The target is a winged helix-turn-helix transcriptional regulator from Pseudomonadota.

Target sequence: MADVYQALSSSVRRDILALLKMQDLSAGDIAEQLDVGRSTLSGHLNVLKSADLVATQRQGTTIMYSLKTSVVEDVLNQLYSLFAKDTKE

Starting minibinder: DDDEEEDFFDEDDEDALARLRALLRLVRRLARRLRRNMNADGAADEAIQILDFLFDMGRFIYRKRLREIRERKRAR

Structure prediction before any mutation:
């Protein structure tokens, strides 16, 4: 769960997720739309995958990335619980 | 199936939508509070950007869930 907040701390990674909100994309598609080098993008995608914010599916020789929303719901629930406790102190 | 709930997914769906609305209200309130109480320090700015992103994503989840509920209702 701490990995999710770290994953969201980068504006590039937030932009990746915003693209995936609209449709599933390959790494090449994402690199083209964000004007980011392929090796740098690979690092960002690994961080997102490790945080479970994206899912991957192999389609032939291409890996398609898709947005996972369940983790965002978990983060929202966690924030609600934490702030309820913090407001009491 | 015998475990299929007929016509009452609306009650559970309403609870899920209400919970999500409450979470979105909280996130917006927290972002506003952080913006008021923290000057433009780097750490506060990043937290606000993350909260704004979570709010936007939560709205997307809410709209998707609502669409799915409407499709289920139409099919029934």
């Amino acid at each position: 769960m701490a990995d999710v907040y770290q994953a969201l701390s980068s504006s590039v990674r937030r932009d990746i997720l915003a693209l995936l909100k609209m449709q599933d994309l390959s790494a090449g598609d994402i690199a083209e739309q964000l004007d980011v080098g392929r090796s740098t993008l690979s690092g960002h995608l690994n961080v997102l995958k490790s945080a479970d914010l994206v899912a991957t599916q192999r389609q032939g020789t291409t890996i398609m990335y898709s947005l996972k929303t369940s983790v965002v719901e978990d983060v929202l629930n966690q924030l609600y619980s934490l702030f309820a406790k913090d407001t009491k102190e | 199936d015998d475990d299929e709930e007929e016509d009452f997914f609306d009650e559970d769906d309403e609870d899920a939508l209400a919970r999500l609305r409450a979470l979105l209200r909280l996130v917006r309130r927290l972002a506003r509070r952080l913006r008021r109480n923290m000057n433009a320090d780097g750490a506060a700015d990043e937290a606000i950007q993350i909260l704004d992103f979570l709010f936007d994503m939560g709205r997307f989840i809410y709209r998707k869930r609502l669409r799915e509920i409407r499709e289920r209702k139409r099919a029934r």

All structures and effects on binding described here are computed predictions, not laboratory measurements.

## Round 1: positions 23, 49 and 57

The first variant is p.Leu23Trp + p.Gln49Thr + p.Met57Gln. In the binder's first helix, Leu23 rests against target Leu76, Asn77 and Tyr80. In its second, Gln49 hydrogen-bonds to target Arg14, and Met57 lies among target Lys21, Leu67 and Val72.

Computed binding goes down sharply, and the starting design stays. The variant cannot be placed reliably on the target. Crowding by tryptophan or burial of a polar glutamine could be responsible, but the substitutions cannot be separated.

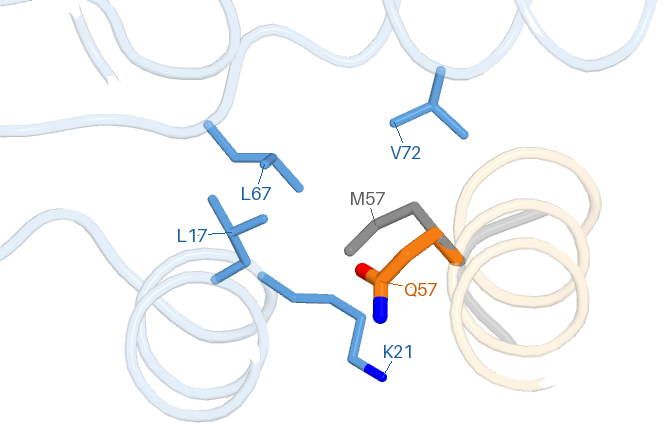
Close-up of p.Met57Gln, with the old side chain gray, the new one orange, and target Leu17, Lys21, Leu67 and Val72 blue. Each close-up shows one of several predicted models, with close polar atoms joined by dashes; some don't hold up in repeat predictions, and the text doesn't count them.

## Round 2: position 49

On its own, p.Gln49Ala removes the amide that bonds to target Arg14. The variant ranks about level with the start and is not kept. Alanine only grazes Arg14, while binder Glu46 gains a salt bridge to it, which may offset the loss.

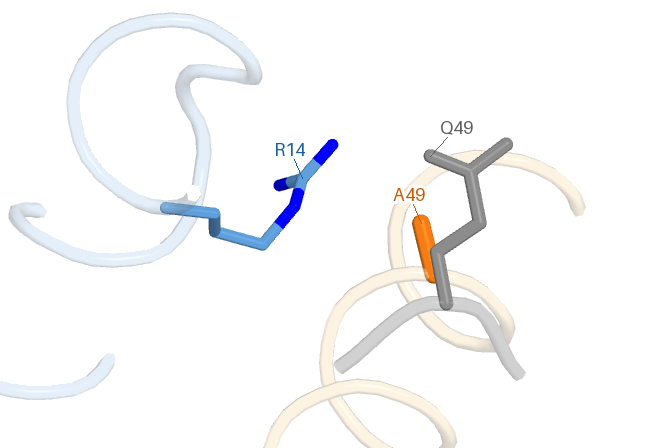
Binder p.Gln49Ala beside target Arg14.

## Round 3: position 53

In the second helix, p.Phe53Leu replaces a ring that contacts target Leu8, Arg14 and Leu17. This is expected to be a weaker binder and is dropped. Leucine retains Arg14 and Leu17 but misses Leu8, and binder Ile50, Met57 and Ile61 also lose packing, suggesting a less well seated helix.

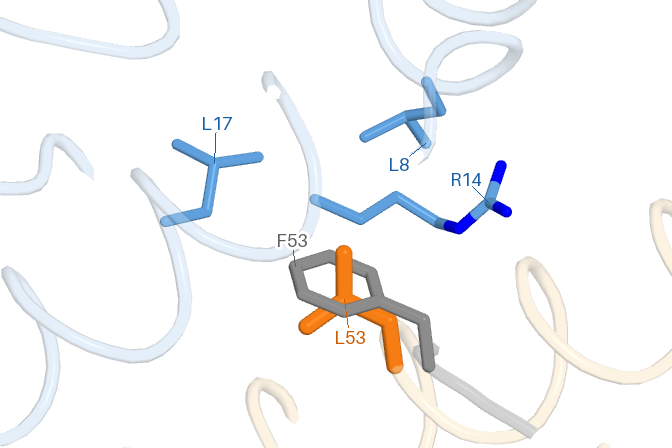
Binder p.Phe53Leu with target Leu8, Arg14 and Leu17.

## Round 4: positions 26 and 27

With p.Leu26Thr + p.Val27Tyr we return to the first helix, where Leu26 meets target Tyr80 and Val27 brushes target Leu76. Computed binding is essentially unchanged, so the start stays. Neither new residue holds a steady contact. Gains elsewhere may compensate: binder Arg33 forms a salt bridge with target Asp86, and binder Phe55 reaches target Leu76.

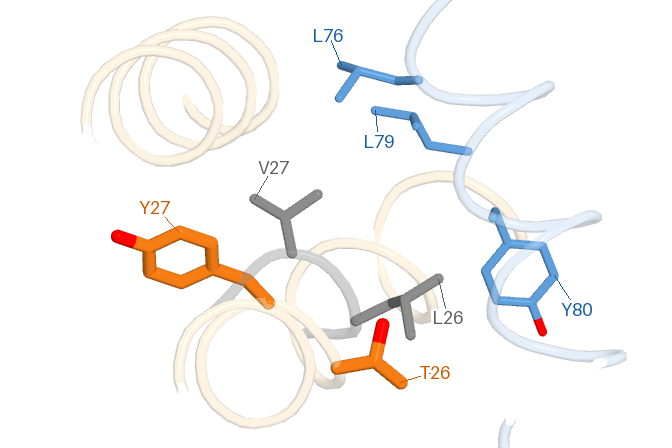
Binder p.Leu26Thr + p.Val27Tyr with target Leu76, Leu79 and Tyr80.

## Round 5: position 26

Next, p.Leu26Ile swaps the leucine against target Tyr80 for its isomer. The rank hardly moves, and the substitution is not adopted. Isoleucine touches both Tyr80 and Phe83 of the target, but binder Asp56 loses its salt bridge to target Lys21, perhaps cancelling any benefit.

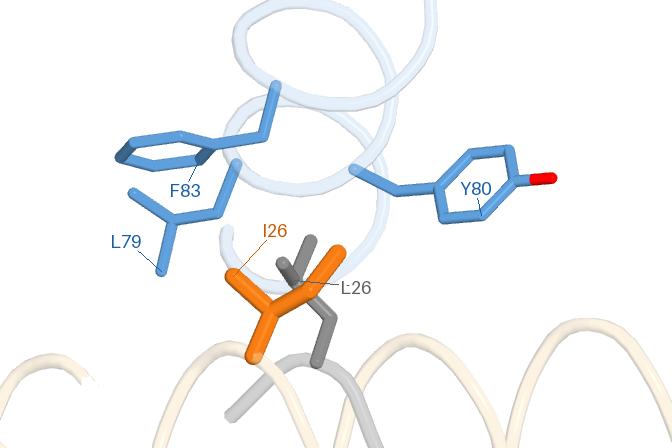
Binder p.Leu26Ile near target Leu79, Tyr80 and Phe83.

## Round 6: position 61

The substitution p.Ile61Lys puts a charge where the second helix leans on target Thr69, Val72 and Glu73. It ranks lower and is discarded. No dependable bound arrangement emerges. Although lysine could in principle pair with Glu73, this spot probably prefers compact hydrophobic packing.

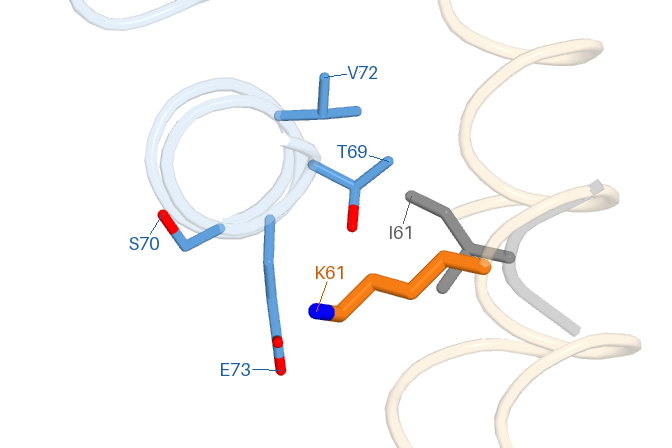
Binder p.Ile61Lys with target Thr69, Ser70, Val72 and Glu73.

## Round 7: positions 23 and 26

In p.Leu23Asn + p.Leu26Phe, both outgoing leucines touch target Tyr80, and Leu23 also meets target Leu76 and Asn77. Computed binding goes up, making this the best design so far.

Binder Asn23 stays against Leu76 and hydrogen-bonds to Asn77, while Phe26 spreads over target Tyr80, Phe83 and Ala84. The added polar bond and aromatic packing plausibly outweigh the loss of binder Asp56's salt bridge to target Lys21, though neither substitution can be credited alone.

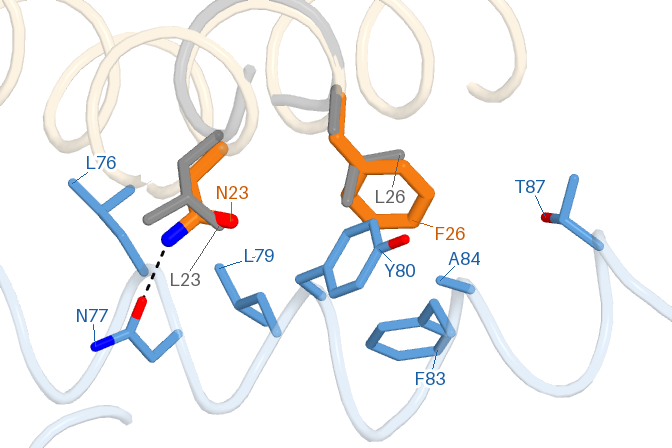
Binder p.Leu23Asn + p.Leu26Phe facing target Leu76, Asn77, Tyr80, Phe83 and Ala84.

## Round 8: positions 26, 51 and 61

Now comes p.Phe26Leu + p.Leu51Pro + p.Ile61Leu. Binder Phe26 covers the aromatic patch just described, Leu51 skims target Leu79, and Ile61 contacts target Thr69, Val72 and Glu73. The variant ranks far lower and is rejected. Its placement is too uncertain to read contacts from. Proline, lacking a backbone amide hydrogen, may disrupt the second helix, but the other substitutions could contribute.

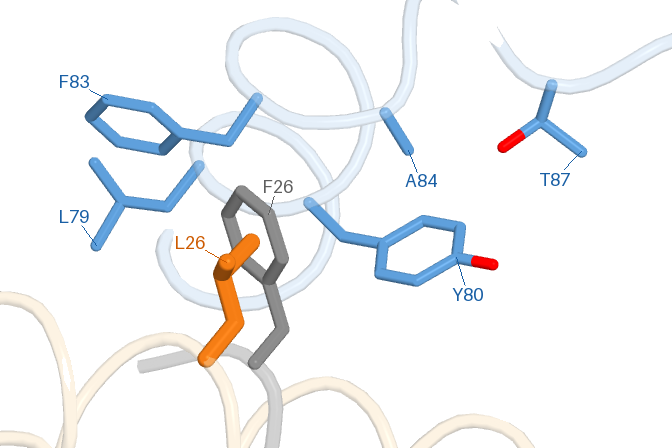
Binder p.Phe26Leu opposite target Tyr80, Phe83 and Ala84.

## Round 9: positions 20 and 46

The pair p.Leu20Ala + p.Glu46Phe alters a first-helix leucine that grazes target Leu76 and a second-helix glutamate lying against target Ser9. Computed binding goes down, and neither is retained. Ala20 has no steady partner, and Phe46 still meets Ser9. Binder Phe26 gains target Leu79, but binder Leu30 and Ile50 lose target Phe83 and Ser9 respectively, possibly a poor trade.

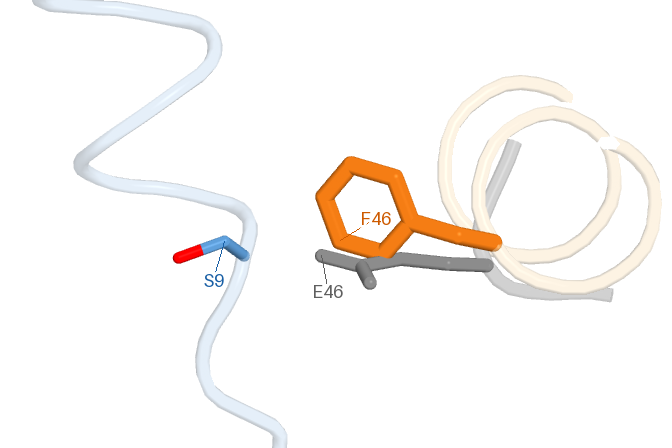
Binder p.Glu46Phe next to target Ser9.

## Round 10: positions 16 and 49

In p.Ala16Ser + p.Gln49Ala, the first-helix alanine has no lasting target contact, while the glutamine bonds to target Arg14. The result is expected to be a stronger binder, and both substitutions carry forward. Ser16 remains without a partner and Ala49 only brushes Arg14, so the contacts do not explain the gain. The earlier neutral result for p.Gln49Ala came in a different background, so the credit need not belong to Ser16.

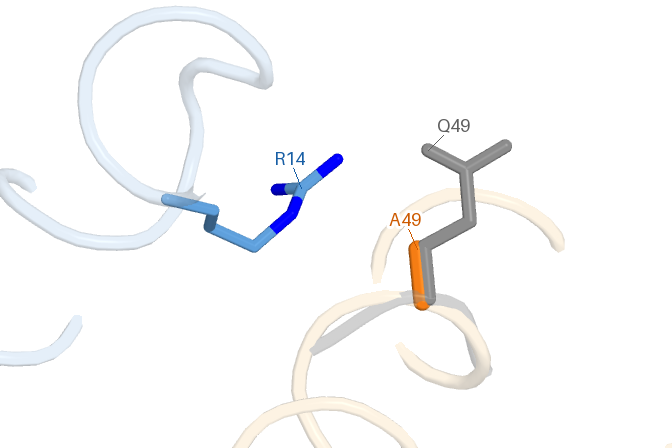
Binder p.Gln49Ala and target Arg14.

## Round 11: position 22

With p.Ala22Arg, a long side chain replaces a first-helix residue that has no steady hold on the target. The variant ranks higher and becomes the best design so far. Arg22 now lies against target Tyr80. Arginine's long stem and flat charged tip both suit aromatic rings, a likely reason for the gain.

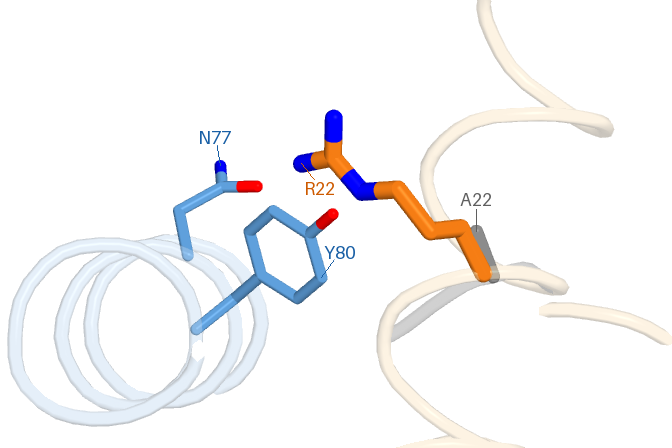
Binder p.Ala22Arg with target Asn77 and Tyr80.

## Round 12: positions 23, 45 and 60

The next combination is p.Asn23Gln + p.Asp45Gln + p.Phe60Ala. Binder Asn23 engages target Leu76 and Asn77. On the second helix, Asp45 has no regular partner and Phe60 rests on target Lys21.

This is expected to be a much weaker binder and is set aside. Gln23 keeps its predecessor's contacts and adds target Tyr80, Gln45 stays unengaged, and Ala60 still touches Lys21. However, binder Arg22 loses Tyr80 and binder Met57 loses target Val72. The longer amide may displace Arg22, and alanine presumably covers less surface than phenylalanine.

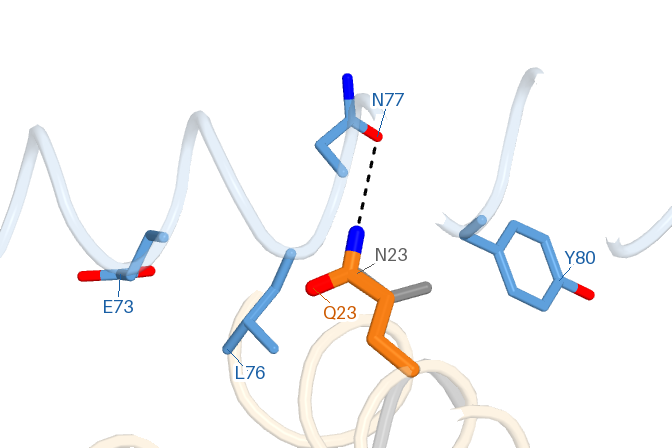
Binder p.Asn23Gln among target Glu73, Leu76, Asn77 and Tyr80.

## Round 13: positions 10 and 46

Here p.Asp10Ser + p.Glu46Leu removes two acids, one in a loop without steady target contact and one now only skimming target Ser9. The pair ranks lower and is not kept. Ser10 finds no partner, while Leu46 packs against Ser9 and binder Ile50 loses that contact. This echoes p.Glu46Phe, hinting that a hydrophobic residue here competes with Ile50.

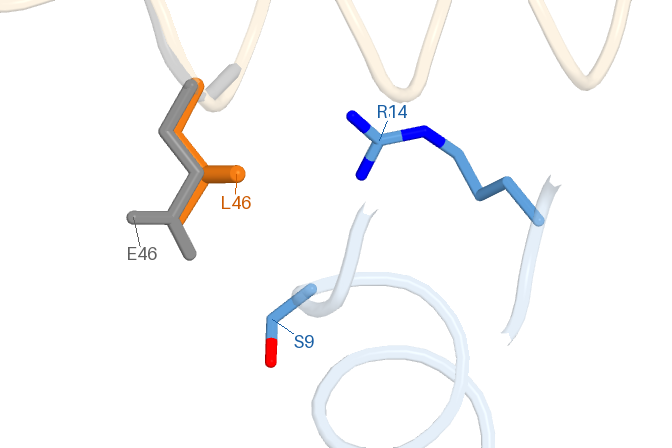
Binder p.Glu46Leu near target Ser9 and Arg14.

## Round 14: position 30

The substitution p.Leu30Arg changes a first-helix leucine that initially touched target Phe83 but has no steady contact in the best design so far. Computed binding goes down steeply, so leucine stays. Arg30 reaches Phe83 and binder Glu46 pairs with target Arg14, while binder Ile61 loses target Glu73. These shifts hardly explain so large a drop, though a charge may be costly beside this hydrophobic patch.

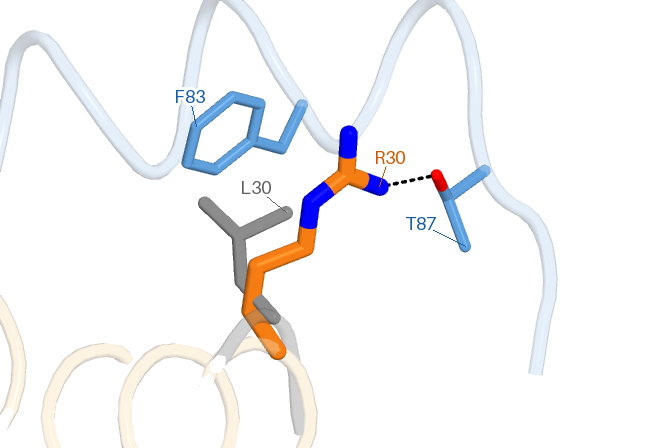
Binder p.Leu30Arg with target Phe83 and Thr87.

## Round 15: positions 26, 46 and 54

Both helices change in p.Phe26Thr + p.Glu46Gln + p.Leu54Asn. Binder Phe26 covers target Tyr80, Phe83 and Ala84, Glu46 grazes target Ser9, and Leu54 sits against target Leu8 and Val75.

The variant ranks far lower and is dropped. Thr26 loses Ala84 and Asn54 makes only glancing contacts. Gln46 bonds to the backbone of Ser9 and the first helix gains some packing elsewhere, but this apparently cannot replace two large hydrophobic side chains.

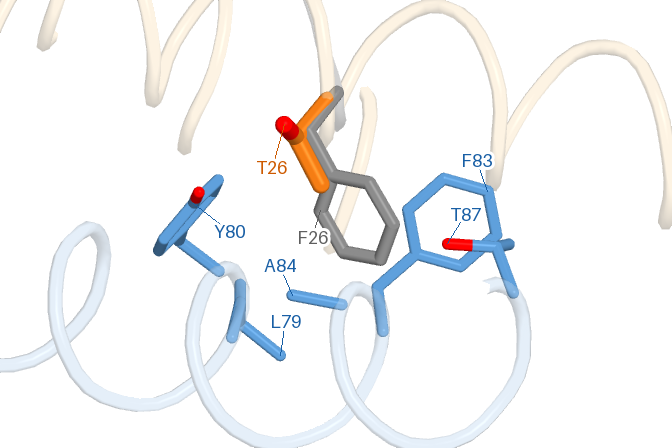
Binder p.Phe26Thr facing target Tyr80, Phe83 and Ala84.

## Round 16: positions 24, 53 and 76

In p.Leu24Val + p.Phe53Asn + p.Arg76Gln, first-helix Leu24 brushes target Leu76, Phe53 contacts target Leu8, Arg14 and Leu17, and the binder's terminal Arg76 has no steady partner. Computed binding goes up, and all three are kept.

Val24 and Gln76 remain as peripheral as their predecessors. Asn53 lies against target Arg14 and hydrogen-bonds to its backbone. Elsewhere, binder Arg22 bonds to target Asn77, Glu46 forms a salt bridge with target Arg14, and Asp56 packs against target Lys21. The backbone bond, which leucine's side chain could not offer, may compensate for losing the ring, but the asparagine is never tested alone.

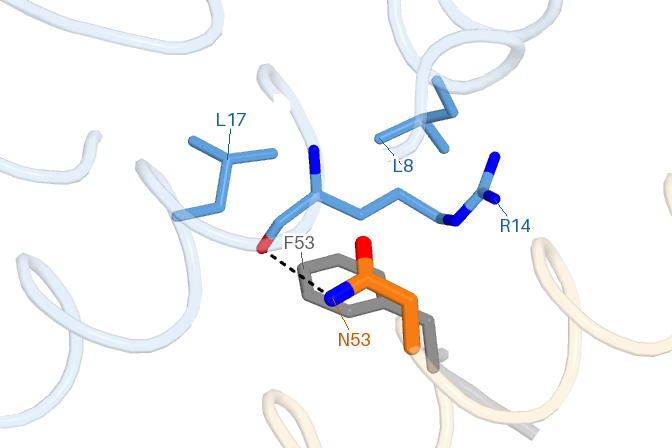
Binder p.Phe53Asn with target Leu8, Arg14 and Leu17.

## What the predictions favor

The round 16 design is the overall best, with a confidently modelled interface, and is expected to be a much stronger binder than the start.

Final sequence: DDDEEEDFFDEDDEDSLARLRRNVRFVRRLARRLRRNMNADGAADEAIAILDNLFDMGRFIYRKRLREIRERKRAQ

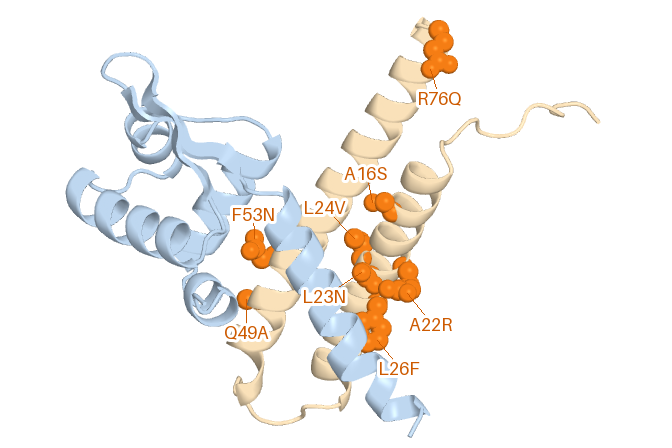
The final complex, with the target pale blue, the binder pale orange and side chains that differ from the start as orange spheres.

On the binder's first helix, the predictions favor an aromatic residue at 26 against target Leu79, Tyr80, Phe83 and Ala84, flanked by hydrophobic Val27 and Leu30. They also favor a short amide at 23 for target Asn77 and arginine at 22 for target Tyr80, the only gain traced to a single substitution.

On the second helix, the favored design keeps hydrophobic Ile50, Leu54, Met57, Phe60 and Ile61 over a target surface that includes Leu8, Leu17, Met22, Leu67, Val72 and Val75. Polar partners border this strip: Glu46 and Asn53 for target Arg14, Asp56 for target Lys21, and Arg65 for target Glu73. The hydrogen bond from binder position 49 appears dispensable.

The predictions argue against positive charge at binder positions 30 and 61, and against leucine at 53. Less certainly, because the evidence comes from combined substitutions, they disfavor larger residues at 23, hydrophobic ones at 46, proline at 51, polar ones at 54 or 57, and alanine at 60.